# Designing a minibinder against a HIT family protein

Target, a HIT family protein from Candidatus Cloacimonadota: MNCIFCNIPPEAYVVENTHFFAIKDRAPVTKGHALIISKRHFQTFFEVSPEEILYLREIVLLLKAALDDEFQPEGFNLGMNCGRHAGQTIFHFHLHIIPRYADDNPDEKTGGLREYIQDIL

Starting minibinder, 82 residues: MSIKERMRELADRNGFEVIAIAPEPDDPSMRERMLRAARLVAREAAEYFRSQGNKDIKIRIVLDRDEETGRGYLFILKKKEQ

In silico complex, binder last:
């Protein structure tokens, strides 16, 4: 299989559980930007099983605690691109977790997901 | 053999499986935050497996440190169903 997410070495894992692992993004939007990646190969959130949903929530909480410890962020964006026309480029499930800091949104009125999408489009 | 592989083998020998691995920070306040997250995760996992019919569910949190790297780890273990 030529999927890069299927071949991530365990040395890169920040946290993991039965169904998912997390790594740091190679091109981070902010410091601490990480990806939660499924161990099973499937493409989008719409194929996540009920048991996998439990484990997805749980790894998000463990990863958040780890990111809180290392980076002390003020907040997070969580996002998934589901499908090519939504910007998905690697067709293996991954959830972006993007730490945000005071200097990212100094007025507390900018930098939200809605504004981010509009800036790109 | 890595500490993760060693823990998986030890858990298996004792009838447990490793269901999560996370870092254990050295700083006490950060360590307590990670432990709080791990306890919440363990509680929710126990509730889920109990709802699936496992009346004898047992979840444990184990802390261990790799002597070669100095890295601490937190493991969440689940008792295997018989």
């Amino acid at each position: 299989m030529n999927c890069i997410f299927c071949n991530i070495p365990p040395e890169a894992y920040v946290v993991e559980n039965t169904h998912f692992f997390a790594i740091k993004d190679r091109a981070p939007v902010t410091k601490g930007h990480a990806l939660i990646i499924s161990k099973r190969h499937f493409q989008t959130f719409f194929e996540v099983s009920p048991e996998e949903i439990l484990y997805l929530r749980e790894i998000v909480l463990l990863l958040k605690a780890a990111l809180d410890d290392e980076f002390q962020p003020e907040g997070f964006n969580l996002g998934m691109n589901c499908g090519r026309h939504a910007g998905q480029t690697i067709f293996h499930f991954h959830l972006h977790i993007i730490p945000r800091y005071a200097d990212d949104n100094p007025d507390e009125k900018t930098g939200g997901l809605r504004e981010y999408i509009q800036d790109i489009l | 053999m890595s500490i993760k592989e060693r823990m998986r083998e030890l858990a298996d020998r004792n009838g447990f499986e490793v269901i999560a691995i996370a870092p254990e920070p050295d700083d006490p306040s950060m360590r307590e935050r990670m432990l709080r997250a791990a306890r919440l995760v363990a509680r929710e996992a126990a509730e889920y497996f109990r709802s699936q019919g496992n009346k004898d569910i047992k979840i444990r949190i184990v802390l261990d440190r790799d002597e070669e790297t100095g890295r601490g780890y937190l493991f969440i273990l689940k008792k295997k169903e018989q």

The site has two parts. The binder's first strand pairs with the target's backbone around Glu16 and Thr18. Its second helix lies along a target helix, where nonpolar Leu54, Leu61, Leu62, Ala65 and Ala66 sit among charged Glu51, Arg57, Glu58, Asp68 and Asp69.

All structures and binding effects here are computed rather than measured, and may be mistaken. Each design is built from, and compared with, the best so far, called the baseline. Residues belong to the binder unless identified as the target's.

## Met34Phe + Glu44Asp

Q: In the second helix, Met34 rests on target Ala65 and Ala66, while Glu44 forms a salt bridge with target Arg57. What follows from enlarging one and shortening the other?

A: Affinity is expected to be greatly reduced, and no reliable binding arrangement emerges. A rigid ring may fit the alanine patch less well than flexible methionine, though neither mutation is isolated.

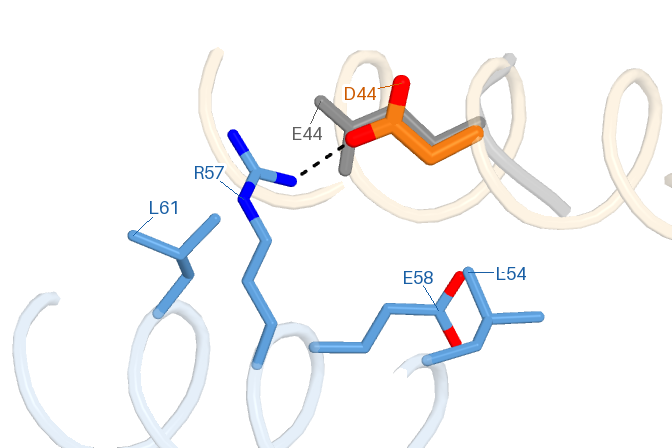
Glu44Asp, with the old side chain gray, the new one orange, and target Leu54, Arg57, Glu58 and Leu61 blue. Only one of the repeated predictions is pictured each time, with dashes for its possible hydrogen bonds; the text goes by what most predictions agree on, which may be fewer bonds.

## Ile21Glu + Ala38Phe

Q: Ile21, in the first strand, lies against target Glu16, and their backbones hydrogen-bond. Helical Ala38 grazes target Leu62. How do an acid and a ring fare here?

A: They are expected to reduce affinity sharply. The binder's placement becomes uncertain, perhaps because Glu21 repels target Glu16 or Phe38 lacks room.

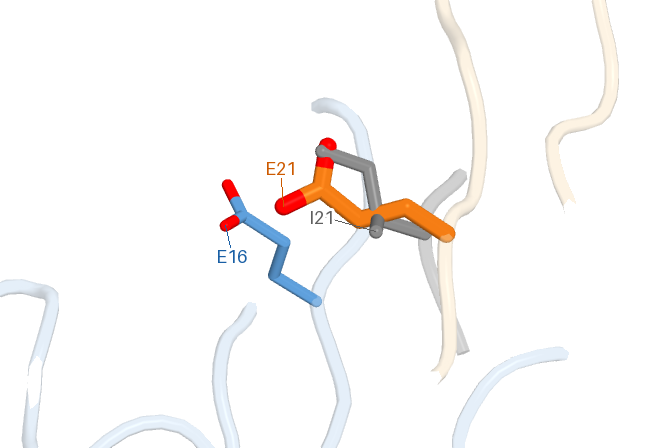
Ile21Glu, overlaid on the baseline's pose, beside target Glu16.

## Val18Phe + Met34Gln

Q: Strand residue Val18 brushes target Thr18, and Met34 covers the target's alanine pair. What if the first becomes aromatic and the second polar?

A: A large reduction in affinity is expected, with no dependable model of the complex. Glutamine's amide may suit the nonpolar patch poorly, but the bulk of Phe18 could also matter.

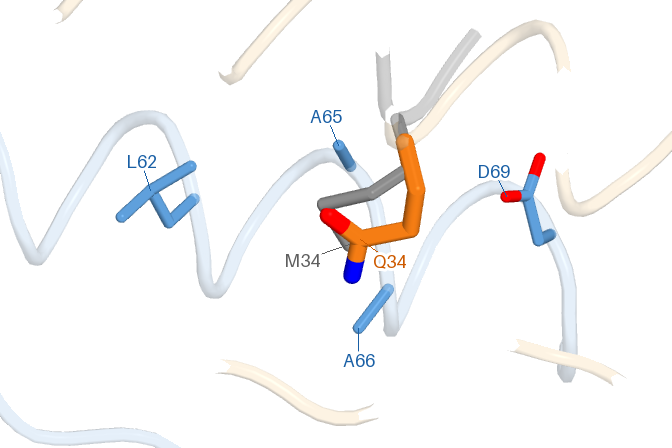
Met34Gln near target Leu62, Ala65, Ala66 and Asp69.

## Ile21Asp + Leu40Arg

Q: Ile21 meets target Glu16, and helical Leu40 leans on target Leu61. What does charging both positions do?

A: This design is expected to reduce affinity greatly. Its contacts cannot be assigned, but both mutations remove hydrophobic surface, and partly burying their charges would probably be costly.

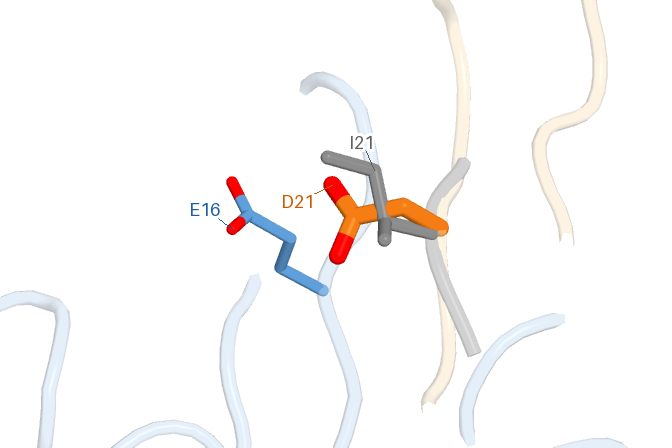
Ile21Asp, superimposed on the baseline's pose, with target Glu16.

## Pro23Met + Pro25Asn

Q: Strand residue Pro23 lightly contacts target Val14, Val15 and Ala66, while loop residue Pro25 sits against target Asp69. What happens without these prolines?

A: Sharply reduced affinity is expected, and the binder has no clear position on the target. Proline restricts the backbone, so the pair may help shape the connection between strand and helix.

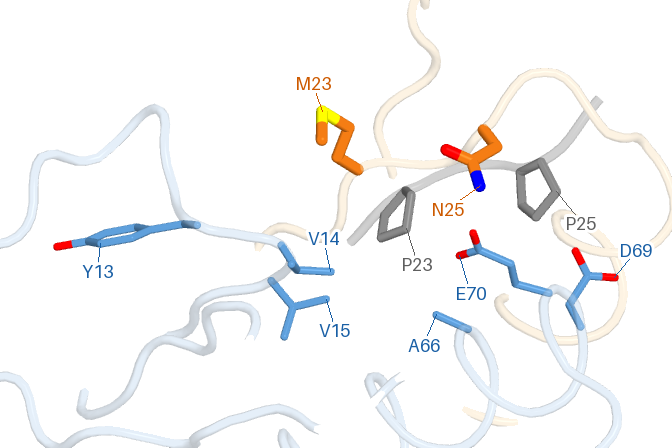
Pro23Met + Pro25Asn near target Val14, Val15, Ala66 and Asp69.

## Arg33His + Glu44Asp

Q: Helical Arg33 touches target Ala65 and Asp68 and makes a salt bridge with target Asp69. Glu44 pairs with target Arg57 beside target Glu58. How do shorter side chains compare?

A: The pair is expected to enhance affinity and becomes the baseline. His33 retains contact with target Ala65 but loses the salt bridge, while Asp44 keeps glutamate's partners. The contacts do not explain the gain, although compact histidine may be easier to hold in place than arginine.

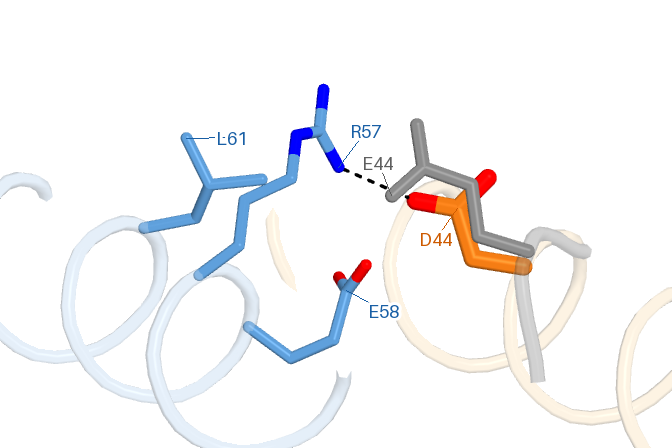
Glu44Asp beside target Arg57, Glu58 and Leu61.

## Ile21Gln + Phe49Met

Q: Ile21 adjoins target Glu16, and Phe49, late in the second helix, now only skims target Tyr55. What do two uncharged replacements bring?

A: They are expected to reduce affinity steeply, leaving the binding geometry unresolved. Charge repulsion cannot explain this result. The strand may need isoleucine's branched, hydrophobic shape, though losing the Phe49 ring could contribute.

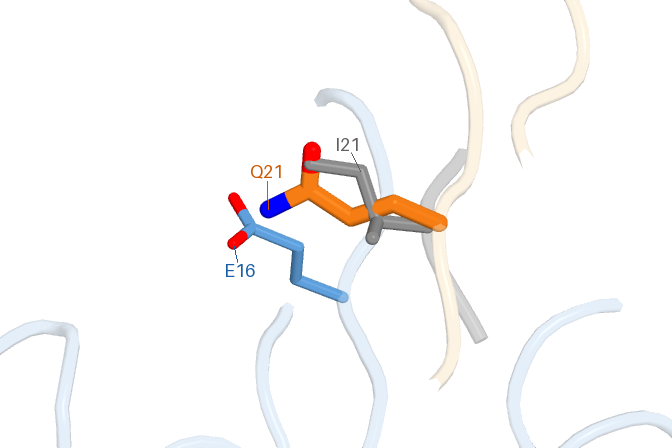
Ile21Gln, placed on the baseline's pose, next to target Glu16.

## Ile21Lys + Asp44Glu

Q: Suppose Ile21 becomes positive beside target Glu16, and Asp44, the partner of target Arg57, returns to glutamate. What is the effect?

A: Affinity is expected to be much reduced, with no trustworthy bound arrangement. Glu44 was compatible with the starting interface, so suspicion falls on Lys21, whose complementary charge apparently cannot substitute for isoleucine's shape.

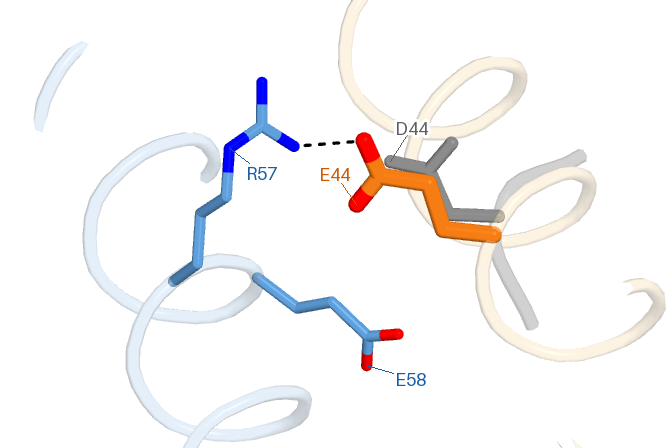
Asp44Glu with target Arg57 and Glu58.

## Val41Thr + Tyr48Arg

Q: Along the second helix, Val41 contacts target Glu58 and Leu62. Tyr48 lies on target Glu51 and Leu54, hydrogen-bonding to the former. What comes of greater polarity?

A: The mutations are expected to reduce affinity greatly. Thr41 keeps valine's neighbors. Arg48 touches target Leu54, hydrogen-bonds to target Tyr55 and forms a salt bridge with target Glu58, which Asp44 no longer contacts. These bonds may not repay losing the ring and placing a hydroxyl against leucine.

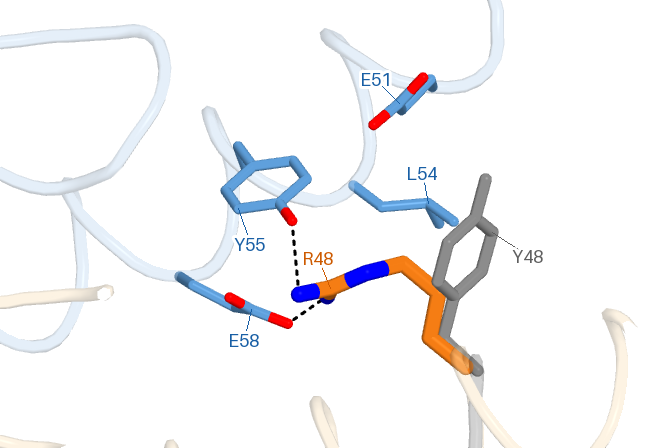
Tyr48Arg among target Glu51, Leu54, Tyr55 and Glu58.

## Ala22Trp + His33Lys

Q: Strand residue Ala22 just reaches target Val14 and Val15, and His33 rests on target Ala65. How do tryptophan and lysine perform?

A: The expectation is a large reduction in affinity. No convincing complex is modelled. Tryptophan may crowd the space between the target's strand and helix, and removing histidine may add a cost.

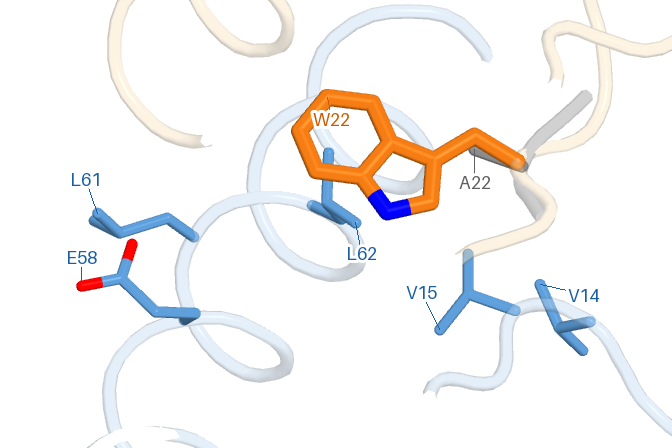
Ala22Trp, overlaid on the baseline's pose, with target Val14, Val15, Glu58, Leu61 and Leu62.

## Glu24Leu + Glu67Lys

Q: Neither of these loop glutamates contacts the target consistently. Does replacing them matter?

A: Expected affinity is essentially unchanged, and the baseline stays. Asp44 no longer presses against target Glu58, but neither new residue engages the target, which probably explains the tolerance.

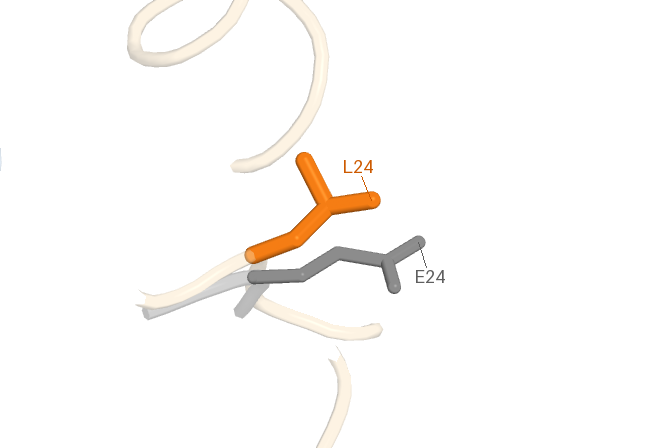
Glu24Leu, with no target residue close enough to draw.

## Ala37Pro + Val41Leu

Q: Midway along the second helix, Ala37 grazes target Leu61, Leu62 and Ala65, while Val41 meets target Glu58 and Leu62. What do slightly larger nonpolar residues do?

A: Together they are expected to reduce affinity severely. Pro37 contacts target Leu61 and Ile19 gains a hydrogen bond to target Thr18, but Leu41 loses target Leu62 and Lys4 loses its salt bridge to target Glu16. Proline may distort the helix, or leucine may shift its seating.

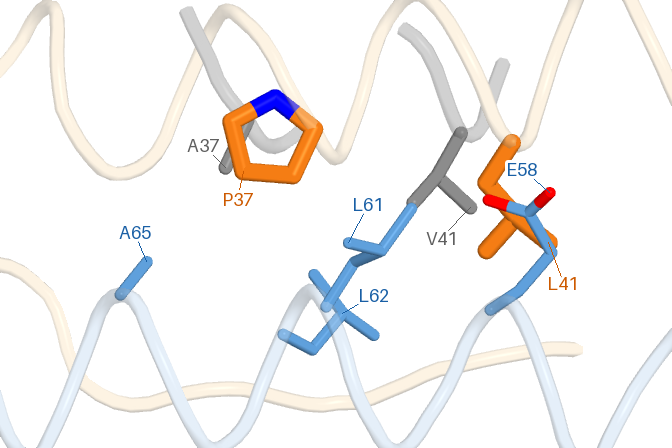
Ala37Pro + Val41Leu facing target Glu58, Leu61, Leu62 and Ala65.

## His33Arg + Asp44Asn

Q: His33 touches target Ala65, and Asp44 pairs with target Arg57. What if arginine returns and the acid becomes an amide?

A: Reduced affinity is expected. Arg33 reaches target Asp68 and forms a salt bridge with target Asp69, but leaves target Ala65. Asn44 trades the acid's salt bridge for a hydrogen bond to target Glu58. Either exchange could be responsible.

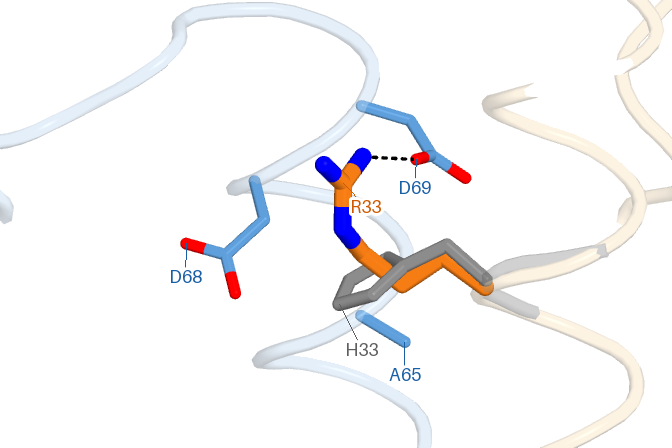
His33Arg near target Ala65, Asp68 and Asp69.

## Met30Lys + Lys58Glu

Q: Met30, early in the second helix, lies against target Asp69. Lys58, in the second strand, has no regular target partner. How do these charge changes play out?

A: They are expected to enhance affinity, and both enter the baseline. Lys30 only brushes target Asp69, binder Glu58 makes no lasting target contact, and Asp44 loses contact with target Glu58. Longer-range electrostatics might help, but the contacts offer no clear explanation.

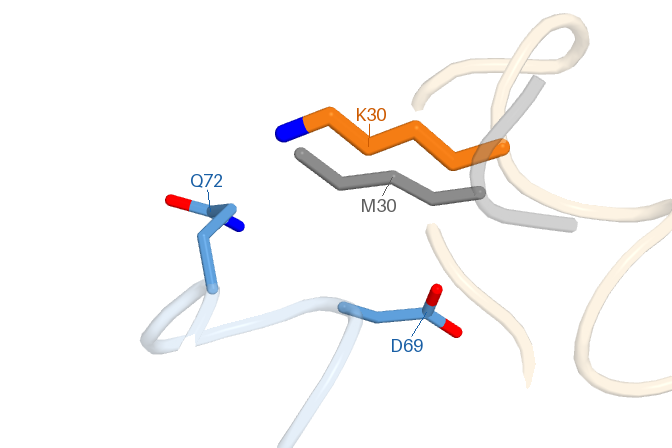
Met30Lys beside target Asp69 and Gln72.

## Ala45Val + Tyr73Phe

Q: Helical Ala45 skims target Glu58, while third-strand Tyr73 has no consistent target contact. What follows from making both more hydrophobic?

A: Enhanced affinity is expected, making this design the baseline. Val45 lightly touches target Leu54, Tyr55 and Glu58. Asp44 regains target Glu58, while Leu40 loses its packing against target Leu61. Valine may fill a small gap, though Phe73 could act through the fold.

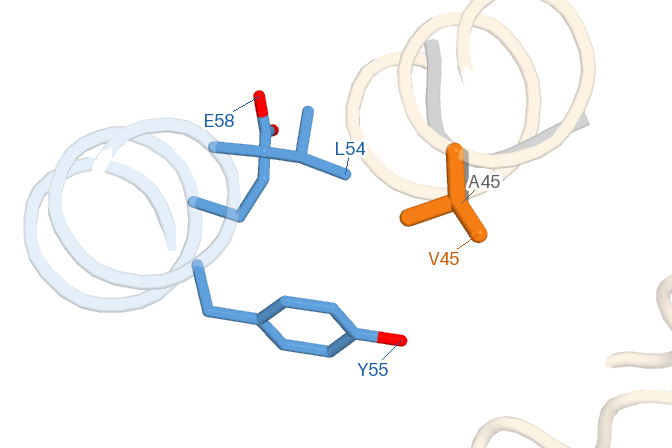
Ala45Val with target Leu54, Tyr55 and Glu58.

## Lys30Met + His33Arg

Q: Lys30 now touches target Asp69 and hydrogen-bonds to its backbone. His33 sits on target Ala65 and hydrogen-bonds to target Asp68. What does restoring both starting residues do?

A: The reversion is expected to reduce affinity. Met30 lies against target Asp68 and Asp69, but Arg33 finds no stable partner. Lys4 also loses its salt bridge, and Val41 its contact with target Leu61. Losing histidine's fit is a plausible cause.

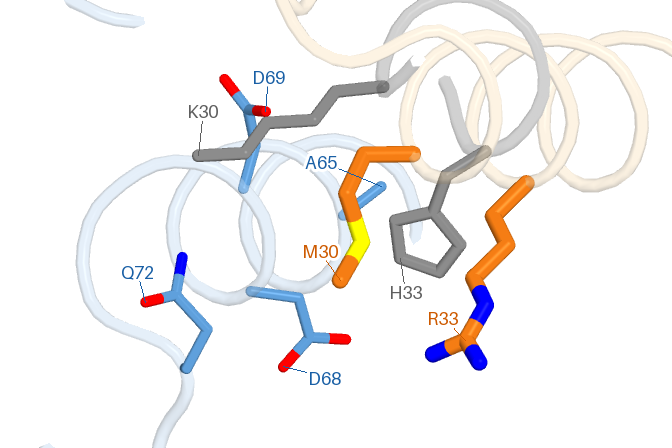
Lys30Met + His33Arg near target Ala65, Asp68, Asp69 and Gln72.

## Lys30Met + Arg31Lys

Q: Lys30, on target Asp69, again becomes methionine, now alongside a mutation at Arg31, which lacks a steady target partner. What is the result?

A: Affinity is expected to hold about level, so the baseline remains. Met30 still touches target Asp69, and Lys31 stays unengaged. This points to His33Arg as the likely cost in the preceding design and suggests that Lys30 is dispensable.

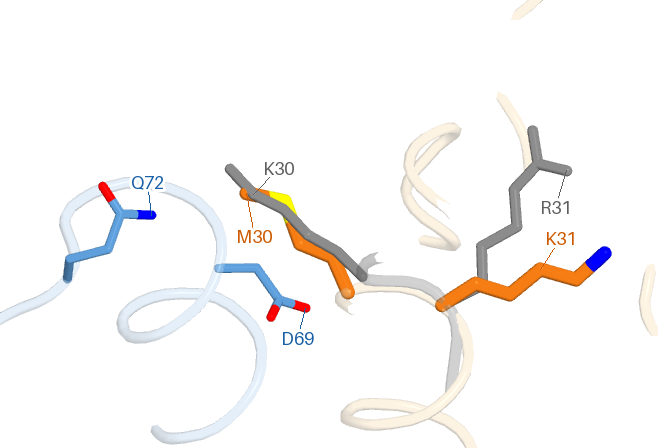
Lys30Met + Arg31Lys with target Asp69 and Gln72.

## Arg8Lys + Leu40Val

Q: First-helix Arg8 forms a salt bridge with target Glu16 near the target's positive Lys39. Leu40 now just grazes target Glu58. How do smaller relatives fare?

A: No appreciable change in affinity is expected, and neither mutation is kept. Lys8 scarcely reaches target Glu16, while Val40 brushes target Arg57, Glu58 and Leu61. At position 8, lost attraction and relieved repulsion may cancel.

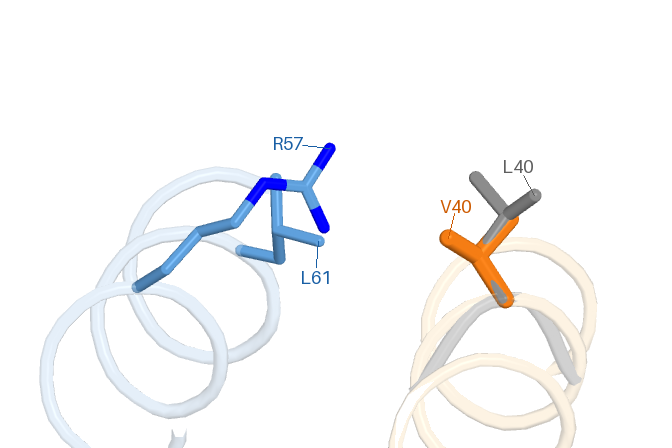
Leu40Val beside target Arg57 and Leu61.

## Ile19Met + Asp44Gln

Q: Strand residue Ile19 shares a backbone hydrogen bond with target Thr18, and Asp44 pairs with target Arg57 beside target Glu58. What do longer, neutral side chains offer?

A: Expected affinity is about the same, and the baseline stands. Met19 keeps the pairing, adds a hydrogen bond to target Thr18 and reaches target Tyr55. Gln44 hydrogen-bonds to target Arg57, and His33 switches its bond from target Asp68 to Asp69. Any gains may be offset as Pro25 leaves target Asp69 and Tyr48 leaves target Glu51.

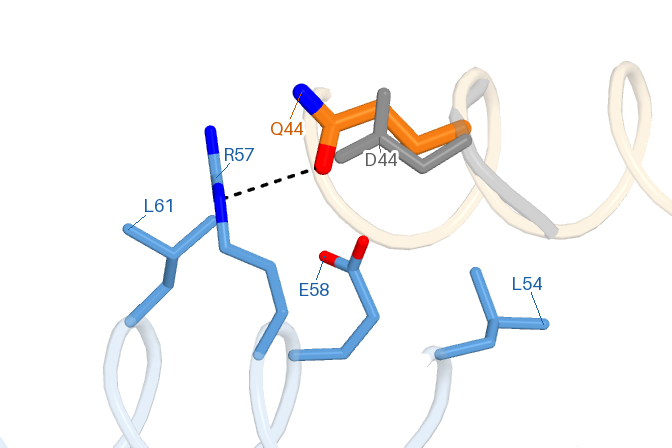
Asp44Gln among target Leu54, Arg57, Glu58 and Leu61.

## The final design

The best design carries Met30Lys + Arg33His + Glu44Asp + Ala45Val + Lys58Glu + Tyr73Phe, which together are expected to enhance affinity greatly over the start.

Final sequence: MSIKERMRELADRNGFEVIAIAPEPDDPSKREHMLRAARLVARDVAEYFRSQGNKDIEIRIVLDRDEETGRGFLFILKKKEQ

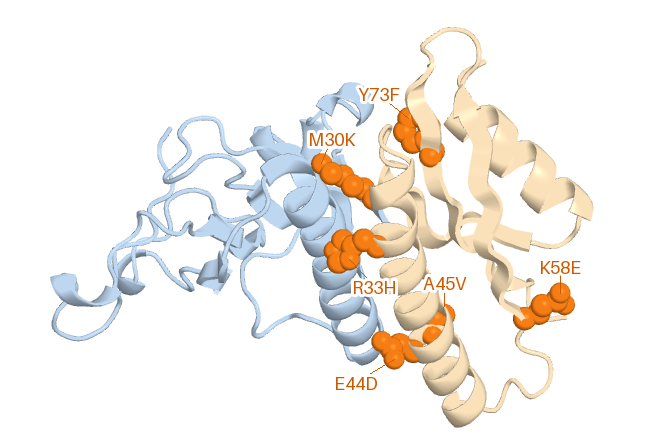
The final complex, with the target pale blue, the binder pale orange and side chains differing from the start as orange spheres.

## What this target wants

The predictions favor a strand that pairs with target Thr18 and Glu16 through positions 19 and 21, with isoleucine at 21. Lys4 and Arg8 supply positive charge near target Glu16, although the Arg8 bridge appears dispensable. Pro23 and Pro25 meet target Ala66 and Asp69.

Along the second helix, they favor histidine at 33, flexible nonpolar methionine at 34, small residues at 37 and 38, valines at 41 and 45, and aromatic rings at 48 and 49. Position 44 accommodates aspartate or glutamine facing target Arg57. Positions 30 and 40 also allow some variation.

The predictions disfavor designs with polar or charged residues at 21, bulky rings at 18, 22, 34 or 38, proline within the second helix, or long basic side chains at 33. Because mutations come in pairs, these individual preferences remain inferences. Overall, preserving close nonpolar fit serves predicted affinity better than adding salt bridges to this acidic surface.